# Fitting an antibody Fv to a charged face of acylphosphatase

A surface rich in charges and amides is a difficult one to bind. Its groups are already well served by water, so a binder must replace the hydrogen bonds it displaces while covering whatever nonpolar surface is available. The target here, an acylphosphatase from Alphaproteobacteria, poses this problem. All structures and binding outcomes below are computed predictions, not assay results.

Target sequence: MSEETTKSVRIIVKGRVQGVWFRAWTQQEAQKRGLSGWVRNRMDGSVEALFYGPKNVVNDMMEACWNGPPSARVDSLTPDKTEEIPGHGDFRTYPTV

Starting Fv: VH: QVQLQQSGPGLVKPSGTLSLTCAVSGASISEYTRWSWVRQSPGRGLEWIGGILYDGDAYYSPSLKSRVTMSVDQPKNQFSLHLTSVTAADTAVYYCARLVGRNGYWGQGTLVTVSS VL: DIQLTQSPSSLSVSVGDRVTITCRASQAISDVLAWYQQKPGKAPKLLLYAASRLGSGVPSRFSGSGSGTDFTLTISSLQPEDFATYYCQHYGLTGFFGGGTKVEIK

Predicted starting complex, target first:
């Protein structure tokens, strides 16, 4: 039995990532993987998300984010430092900031 | 534009350590992507060696796992490969690469010959 | 481990032919698959990612399809510059390649 390390990662996704169902796609893919966290648009055109869960599952989710939904074009995917752990056990879409 | 520039010796003695470095420009090594090493023996297919994330999380090919380590140097915007206990079977062209998304980029390749 | 099986291993074809190359994964990998082109003495070049999306600067005669375990690369009308070796690659947690398909002039 392997030890499962958890990981909390906040990311900024840039490119053609708004108006292409990126948030809905992210919520669906994170839920399929059993990840906690949230996703939201930012007014500068980027998408921001927090992912929390087993390390390998979070890392796999990041590879999926590089693809995004069919209409998206992801140009960069940058982590931000966080100590945040979501206060809920599900994955949610938050209002634009 | 993103460029990957390799450096390191092209000749290694048997039982020694193969060491290569890849310098990244036009992008940050801190992007959440797997920075990879791939090799290709003469006349053979591509063999993935391993990949490393910005924070040091690494995944290695099972066939090489016991002999390979990788590292990231975020301040220098570089990542490196070390393969120990080399034999003639490790003679190959070695590539660093970013193998994700629409912007797959490869280094120029380094022929490493294992010979006395 | 995810194994990728390409077929055929080689093709003998003429300029203008439609070329089809397949890649089968040993387990489902969604659309996390890329196709690379490699010419002798050169690093591989990205053709397609996410199974079907064109890489930057890649001509529209290249197309891809598939999800899950079965994937296809198609060249609709082969051009002289398309004679090369083609590799599929799963880019999940590991980055394994298929065995390659050499496309040669008939």
């Amino acid at each position: 039995m392997s030890e499962e390390t958890t990981k909390s990662v906040r990311i900024i996704v840039k490119g053609r990532v708004q108006g292409v169902w990126f948030r809905a796609w992210t919520q669906q893919e994170a839920q399929k993987r059993g990840l906690s966290g949230w996703v939201r648009n930012r007014m500068d055109g980027s998408v921001e998300a927090l992912f929390y869960g087993p390390k390998n599952v979070v890392n796999d989710m990041m590879e999926a984010c590089w693809n995004g939904p069919p209409s998206a074009r992801v140009d960069s995917l940058t982590p931000d430092k966080t100590e945040e752990i979501p206060g809920h056990g599900d994955f949610r879409t938050y209002p634009t900031v | 534009q993103v460029q990957l520039q390799q450096s390191g010796p092209g000749l290694v003695k048997p039982s020694g350590t193969l060491s290569l470095t890849c310098a990244v420009s036009g992008a940050s090594i801190s992007e959440y992507t797997r920075w990879s090493w791939v090799r290709q023996s003469p006349g053979r297919g591509l063999e993935w060696i391993g990949g490393i994330l910005y924070d040091g999380d690494a995944y290695y090919s099972p066939s090489l796992k016991s002999r390979v380590t990788m590292s990231v140097d975020q301040p220098k915007n570089q990542f490196s490969l070390h393969l120990t206990s080399v034999t003639a079977a490790d003679t190959a062209v070695y590539y660093c690469a970013r193998l994700v998304g629409r912007n797959g980029y490869w280094g120029q390749g380094t022929l490493v010959t294992v010979s006395s | 481990d995810i194994q990728l099986t390409q077929s055929p291993s080689s093709l003998s074809v003429s300029v203008g032919d439609r070329v089809t190359i397949t890649c089968r994964a040993s387990q489902a990998i969604s659309d996390v698959l890329a196709w690379y082109q490699q010419k002798p003495g050169k690093a591989p070049k990205l053709l397609l990612y996410a199974a079907s999306r064109l890489g930057s600067g890649v001509p529209s005669r290249f197309s891809g399809s598939g999800s899950g375990t079965d994937f296809t690369l198609t060249i609709s009308s082969l051009q002289p510059e398309d004679f090369a070796t083609y590799y599929c690659q799963h880019y999940g947690l590991t980055g394994f390649f298929g065995g390659g398909t050499k496309v040669e002039i008939k």

Binder residues carry HC for heavy chain or LC for light chain, and unprefixed residues belong to the target. Numbering runs sequentially along each chain, without an antibody numbering scheme.

The site's helical part presents K55, N56, N59, D60, E63 and N67 alongside the hydrophobic M62 and W66. Its strands contribute charged K7, R73 and D75 and nonpolar V9, L77 and P79, while a loop supplies G68, P69 and P70. Each variant is made from the running best, initially the starting Fv, and compared with it.

## LC G55→Q

The LC G55→Q variant is predicted to outperform the starting Fv in binding. Neither glycine nor glutamine makes a steady target contact from this CDR-L2 position, so the contacts do not explain the gain. Replacing a flexible glycine might steady the loop, but that is conjecture. The swap is carried forward.

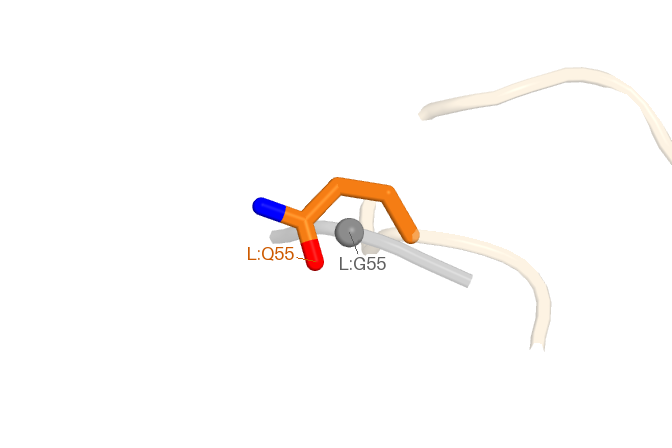
LC G55→Q has no target residue near enough to draw; close-ups show the old side chain in gray, the new in orange and target residues in blue. These views use one predicted model apiece and draw its polar contacts as dashes; the description keeps to bonds found in a majority of the models.

## HC D57→N and HC N103→P

With HC D57→N and HC N103→P, predicted engagement fades sharply. HC D57, in CDR-H2, forms salt bridges with K7 and K55 and a hydrogen bond with N59, whereas HC N103, in CDR-H3, only grazes W66. The variant cannot be placed reliably, so its contacts are unknown. Asparagine removes a charge and proline restricts the backbone; either could be responsible. Neither is kept.

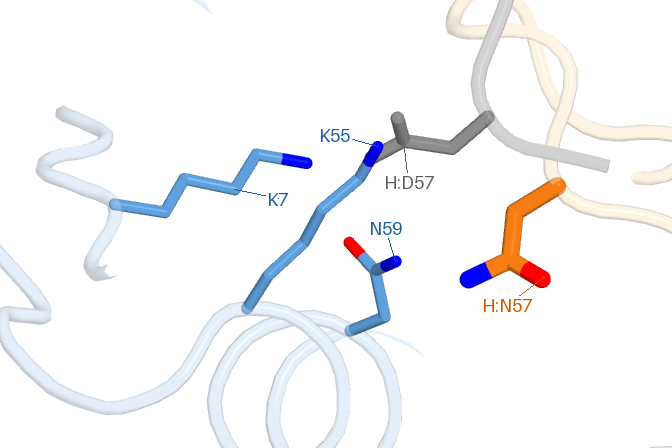
HC D57→N with target residues K7, K55 and N59.

## LC L93→F

Against the running best, LC L93→F is computed to bind far worse. The CDR-L3 leucine rests against N59 and D60, but phenylalanine meets N56 instead. HC D57 also loses its links to K7 and N59, and HC Y59 no longer lies against N56. The larger, rigid ring probably fits poorly and disturbs the neighboring heavy-chain contacts. Leucine stays.

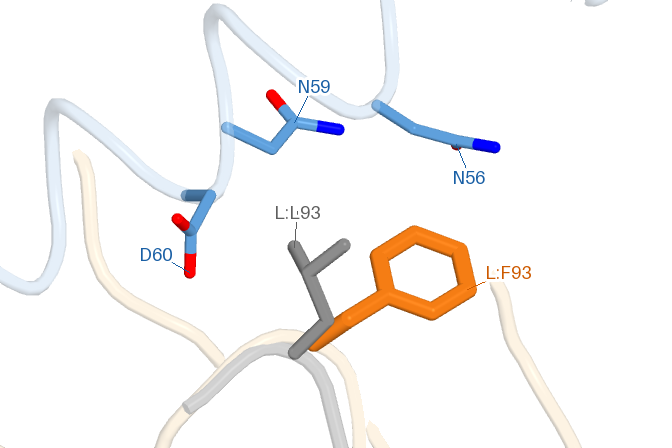
LC L93→F with target residues N56, N59 and D60.

## HC S30→Y, HC T33→S and LC D31→S

Together, HC S30→Y, HC T33→S and LC D31→S seem to hurt predicted binding. In CDR-H1, HC Y30 turns a glancing contact with P79 into real packing, while HC S33 gives up threonine's contact with W66. LC position 31 skims N67 before and after. HC Y32 gains hydrogen bonds to E63 and the N59 backbone. These mixed changes single out no cause, and the set is dropped.

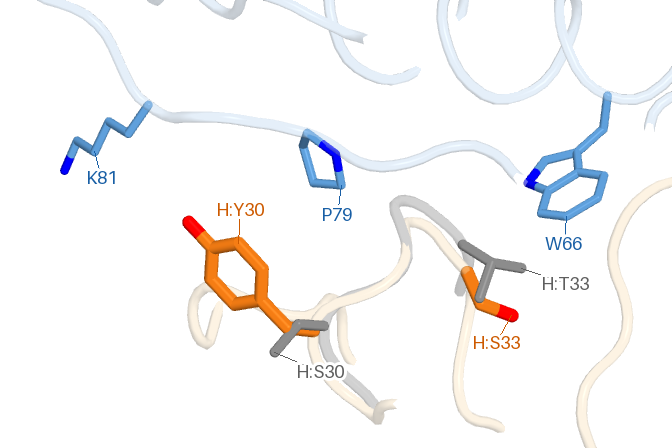
HC T33→S and HC S30→Y with target residues W66, P79 and K81.

## HC R34→Y, HC L53→T and HC D57→W

The variant with HC R34→Y, HC L53→T and HC D57→W underperforms the running best in predicted binding. HC Y34 still touches E63 but cannot form arginine's salt bridge, although HC R98 gains one there. HC T53 retains contact with N59. HC W57 leans on K55 without aspartate's polar bonds, and HC N103 settles against W66. Bulky aromatics may be poor substitutes amid these charges, but their effects are not separated. The running best stands.

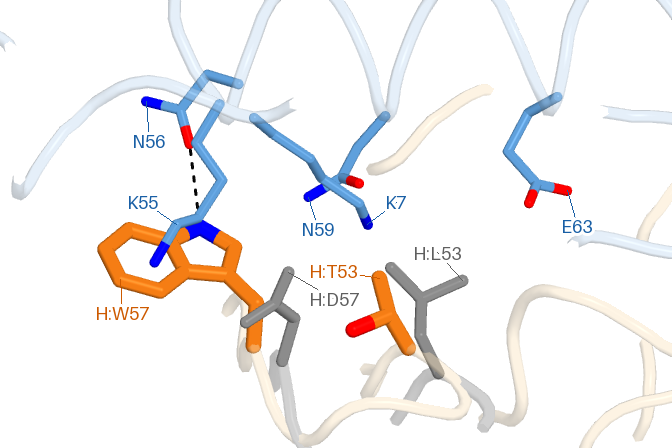
HC D57→W and HC L53→T with target residues K7, K55, N56, N59 and E63.

## HC L53→S and HC Y59→L

After HC L53→S and HC Y59→L, modelled engagement falls steeply. The short HC S53 no longer reaches N59. HC Y59 hydrogen-bonds to N56 and N59, which leucine's side chain cannot do, and HC L59 touches M1 instead. LC L93 also leaves N59, while HC N103 gains contact with W66. Stripping partners from the helix's asparagines plausibly explains the loss. Both swaps are discarded.

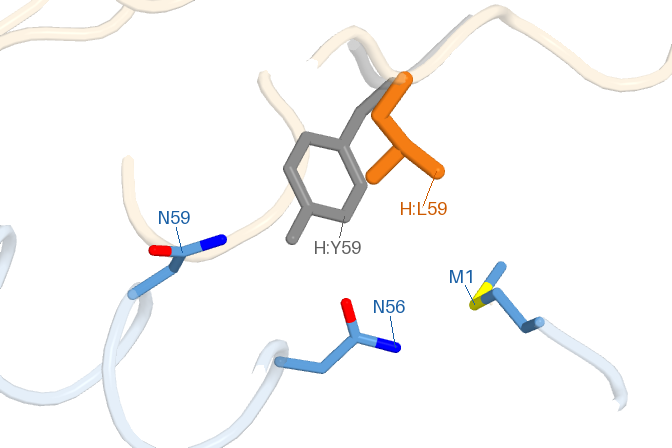
HC Y59→L with target residues M1, N56 and N59.

## HC Y32→N and HC N103→V

HC Y32→N with HC N103→V gives worse predicted binding than the running best. In this comparison HC Y32 only brushes W66 and L77, though in the starting model it also lies against V9, M62 and P79. Asparagine brushes W66, L77 and P79, and HC position 103 stays marginal to W66. Lost aromatic surface could matter, but such faint contacts settle little. Neither swap is retained.

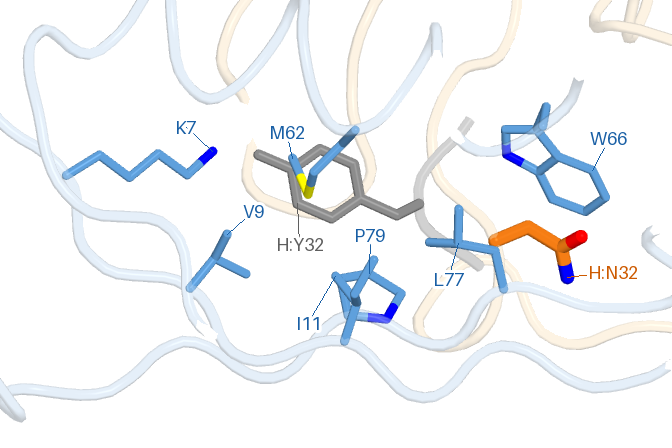
HC Y32→N with target residues K7, V9, I11, M62, W66, L77 and P79.

## HC R34→K, LC V32→Y and LC Y91→S

The combination of HC R34→K, LC V32→Y and LC Y91→S appears to help predicted binding. HC K34 preserves the salt bridge to E63 and adds a hydrogen bond involving the backbone. In CDR-L1, where valine only grazed N67, LC Y32 hydrogen-bonds to E29 and R33 and covers A64. LC S91 surrenders tyrosine's hydrogen bond and packing with N67. Shrinking one light-chain residue may make room for enlarging another, though no swap can take sole credit. All three enter the running best.

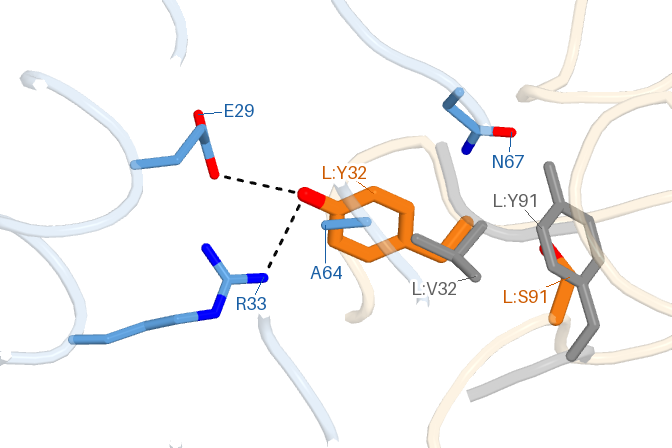
LC V32→Y and LC Y91→S with target residues E29, R33, A64 and N67.

## HC T33→R, HC Y54→F and HC V100→I

The variant carrying HC T33→R, HC Y54→F and HC V100→I is predicted to underperform the running best by a wide margin. Each position keeps its partners: HC R33 meets W66, HC F54 meets P79, and HC I100 meets E63 and W66. Elsewhere, HC R98 leaves W66 and LC L93 gains E63. Crowding by arginine near W66 is conceivable, but the contacts do not account for so large a drop. The set is rejected.

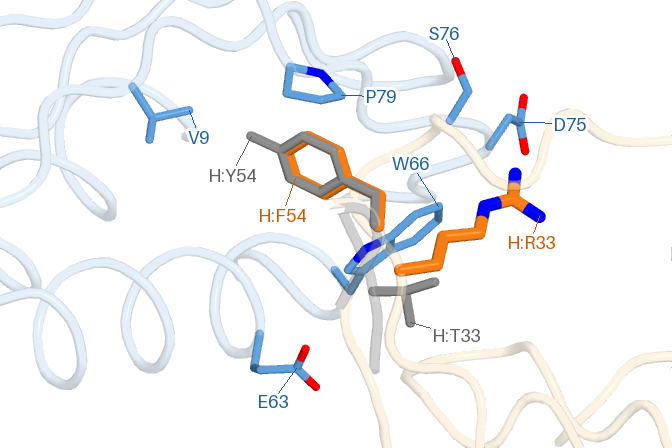
HC T33→R and HC Y54→F with target residues V9, E63, W66, D75, S76 and P79.

## HC D55→Q, HC R102→Y and LC R53→E

With HC D55→Q, HC R102→Y and LC R53→E, engagement is expected to weaken greatly. In the running best, HC D55 pairs with K7, HC R102 pairs with D75 despite lying near the like-charged R73, and LC R53 hydrogen-bonds to the backbone of N67, G68 and P69. No dependable placement emerges for the variant. Neutralizing salt-bridge partners is a likely cost, as is offering glutamate to backbone carbonyls that need a donor. None is kept.

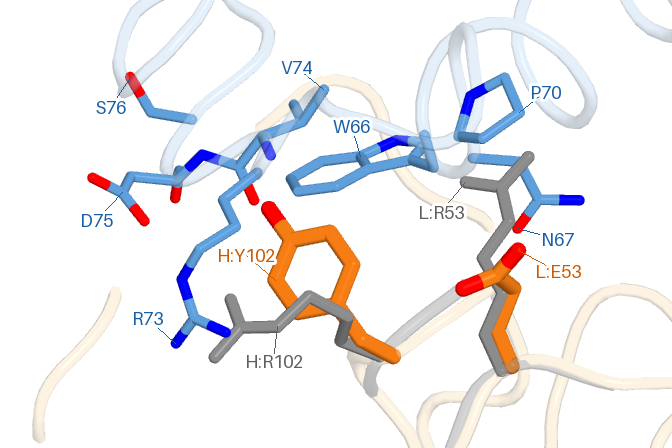
HC R102→Y and LC R53→E, with the variant laid onto the earlier design's pose, beside target residues W66, N67, P70, R73, V74, D75 and S76.

## HC Y32→L and HC L53→A

Relative to the running best, HC Y32→L with HC L53→A is computed to bind worse. Here HC Y32 lies against V9, M62, L77 and P79, hydrogen-bonds to K7 and N59, and makes backbone hydrogen bonds involving W66 and L77. Leucine merely skims W66 and L77, while HC A53 loses N59. Tyrosine's ring and hydroxyl seem suited to this mixed surface, though the alanine may contribute to the decline. Both original residues stay.

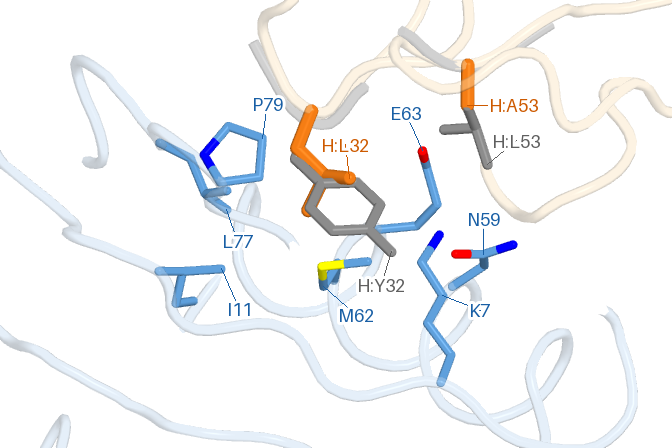
HC Y32→L and HC L53→A with target residues K7, I11, N59, M62, E63, L77 and P79.

## HC K34→S, HC D57→Q and HC N103→D

Taken together, HC K34→S, HC D57→Q and HC N103→D seem to matter little for predicted binding. HC S34 and HC Q57 trade salt bridges for hydrogen bonds, to E63 and K55 respectively, and HC Y54 picks up a hydrogen bond to K7. HC D103 and HC R98 lose touch with W66. Neutral polar groups can apparently stand in here, so lost charge alone is an inadequate explanation for the earlier declines involving HC D57. The running best is unchanged.

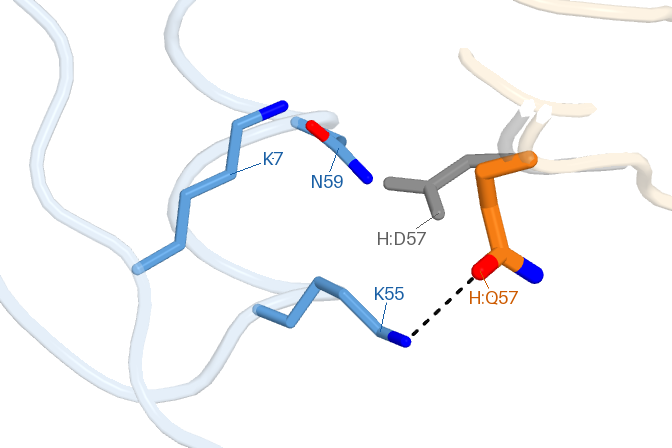
HC D57→Q with target residues K7, K55 and N59.

## HC Y59→F, LC Y49→E and LC R53→S

In predicted binding, the variant with HC Y59→F, LC Y49→E and LC R53→S falls far short of the running best. HC F59 touches N59 but lacks the hydroxyl for bonding to it and N56. LC S53 cannot reach the backbone of N67 through P69, and framework position LC 49 remains peripheral to N67. HC T33 also loses W66, and LC Y32 loses R33. The missing hydrogen bonds are plausible causes, consistent with the earlier replacements of HC Y59 and LC R53. The set is dropped.

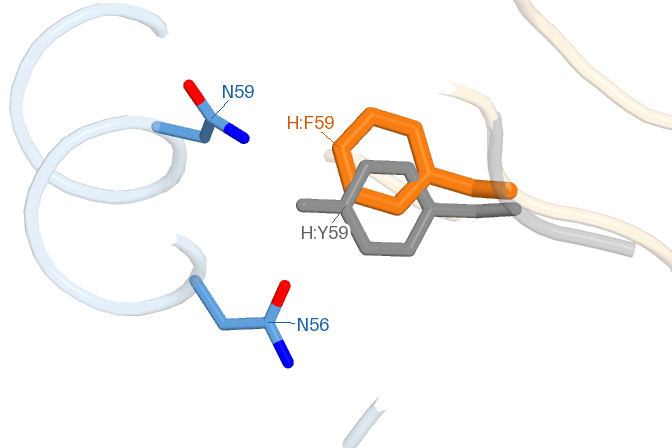
HC Y59→F with target residues N56 and N59.

## HC G101→D and LC L93→A

With HC G101→D and LC L93→A, predicted engagement drops markedly. HC D101 adds a hydrogen bond to N67, which glycine only grazed, and new contacts form from HC E31 to T78 and from HC N103 to W66 and V74. However, LC A93 only brushes D60, abandoning leucine's packing with N56 and N59 in this model. As with LC L93→F, HC D57 loses K7 and HC Y59 loses its packing against N56. That recurrence suggests leucine's size supports this region, although the aspartate could also be costly. Neither swap is kept.

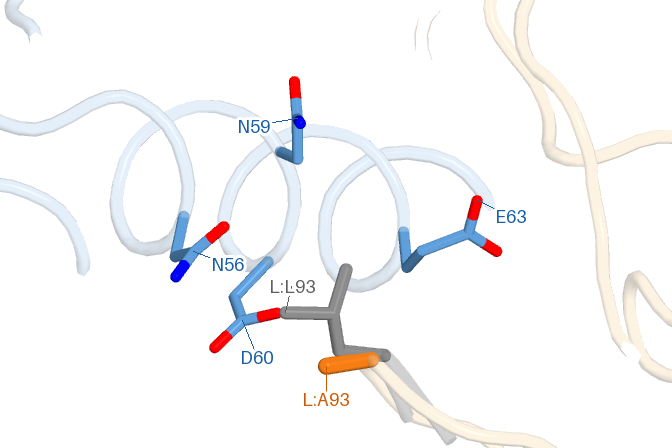
LC L93→A with target residues N56, N59, D60 and E63.

## HC Y32→K and LC Y32→R

HC Y32→K with LC Y32→R is computed to bind about as well as the running best. HC K32 replaces tyrosine's extensive network with light contacts to W66, D75, S76, L77 and P79, and HC T33 loses W66. LC R32 exchanges hydrogen bonds to E29 and R33 for a salt bridge with D60, keeping A64 but approaching the positive R33. The new bridge may offset the losses, or HC Y32 may matter less than its contacts imply. The running best retains both tyrosines.

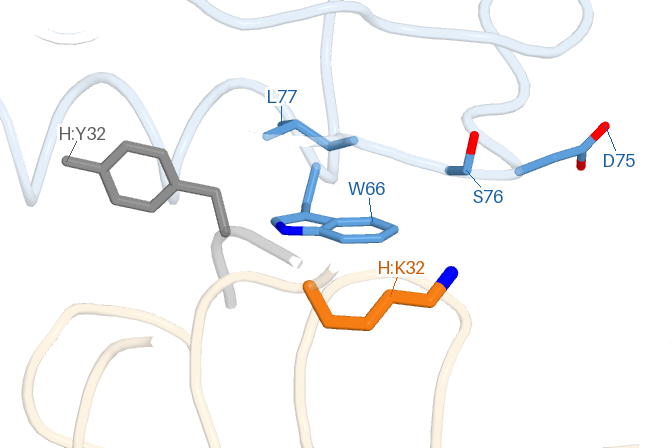
HC Y32→K, with the old binder laid onto the new pose, beside target residues W66, D75, S76 and L77.

## HC V100→I and LC Y32→S

The pairing of HC V100→I and LC Y32→S appears neutral for predicted binding. Isoleucine touches E63 and W66 as valine does, while LC S32 loses the contacts with E29, R33 and A64. Unless the effects cancel, LC Y32 is dispensable, which cautions against crediting it for the earlier gain. HC I100 likewise seems unlikely to explain the earlier large loss by itself. Neither swap is adopted.

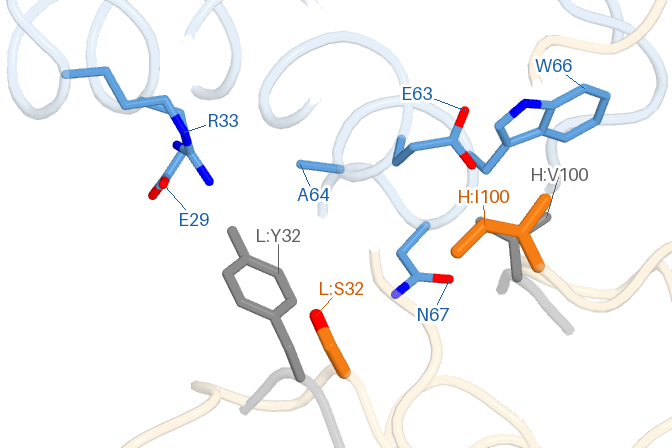
HC V100→I and LC Y32→S with target residues E29, R33, E63, A64, W66 and N67.

## HC T33→A and HC V100→G

The variant with HC T33→A and HC V100→G is predicted to outperform the running best in binding. HC A33 now only grazes W66, HC G100 only grazes E63 and W66, and HC R98 leaves W66. Meanwhile, HC Y32 gains packing against E63 and hydrogen bonds to E63 and the N59 backbone. Smaller neighbors may let the loops settle around the tryptophan. However, the variant containing HC T33→S gained the same tyrosine contacts and fared worse, so these alone do not explain the result. Both swaps are carried forward.

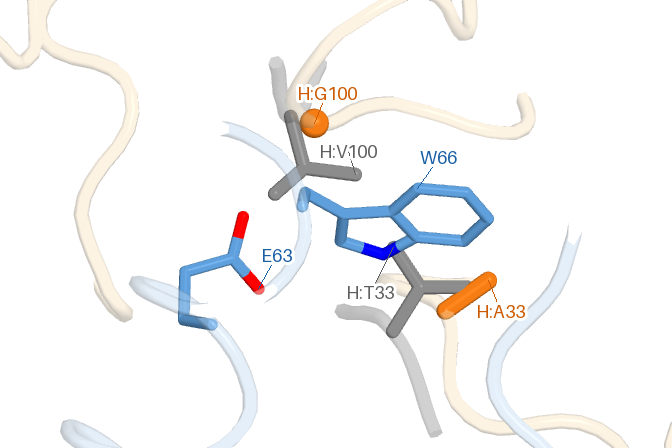
HC T33→A and HC V100→G with target residues E63 and W66.

## The resulting Fv

The overall best carries HC T33→A, HC R34→K, HC V100→G, LC V32→Y, LC G55→Q and LC Y91→S. It is predicted to bind far better than the starting Fv, with a confidently modelled interface.

Final Fv: VH: QVQLQQSGPGLVKPSGTLSLTCAVSGASISEYAKWSWVRQSPGRGLEWIGGILYDGDAYYSPSLKSRVTMSVDQPKNQFSLHLTSVTAADTAVYYCARLGGRNGYWGQGTLVTVSS VL: DIQLTQSPSSLSVSVGDRVTITCRASQAISDYLAWYQQKPGKAPKLLLYAASRLQSGVPSRFSGSGSGTDFTLTISSLQPEDFATYYCQHSGLTGFFGGGTKVEIK

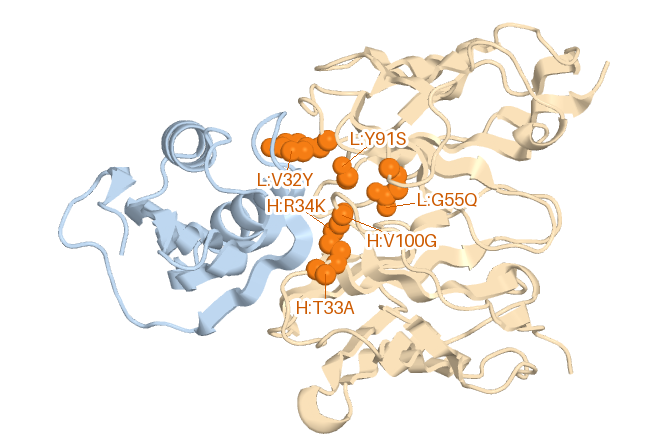
The whole final complex, with the target pale blue, the binder pale orange and side chains that differ from the start as orange spheres.

## What the predictions favor at this site

Around N56, N59 and D60, the predictions favor leucine at LC 93, where the lone swap to phenylalanine gives the clearest evidence against extra bulk. They also favor the hydrogen-bonding HC Y59, the packing of HC L53, and LC R53 as a long donor to the backbone of N67 through P69. Every variant altering these last three fares worse, though always with other swaps present.

Charged target residues call for complementary partners: HC D55 and HC D57 for K7 and K55, HC K34 for E63, and HC R102 for D75. Neutral hydrogen-bonding residues can be tolerated at HC 34 and HC 57, whereas the variant with aromatics there is disfavored. HC Y32 covers M62, W66, L77 and P79, although lysine is tolerated there alongside LC R32, and LC 32 itself appears permissive.

Beside W66, the predictions favor the small pair HC A33 and HC G100, and they prefer glutamine to glycine at the noncontacting LC 55. They argue against resizing LC L93, stripping donors from the asparagines and loop backbone, or removing several charged partners at once.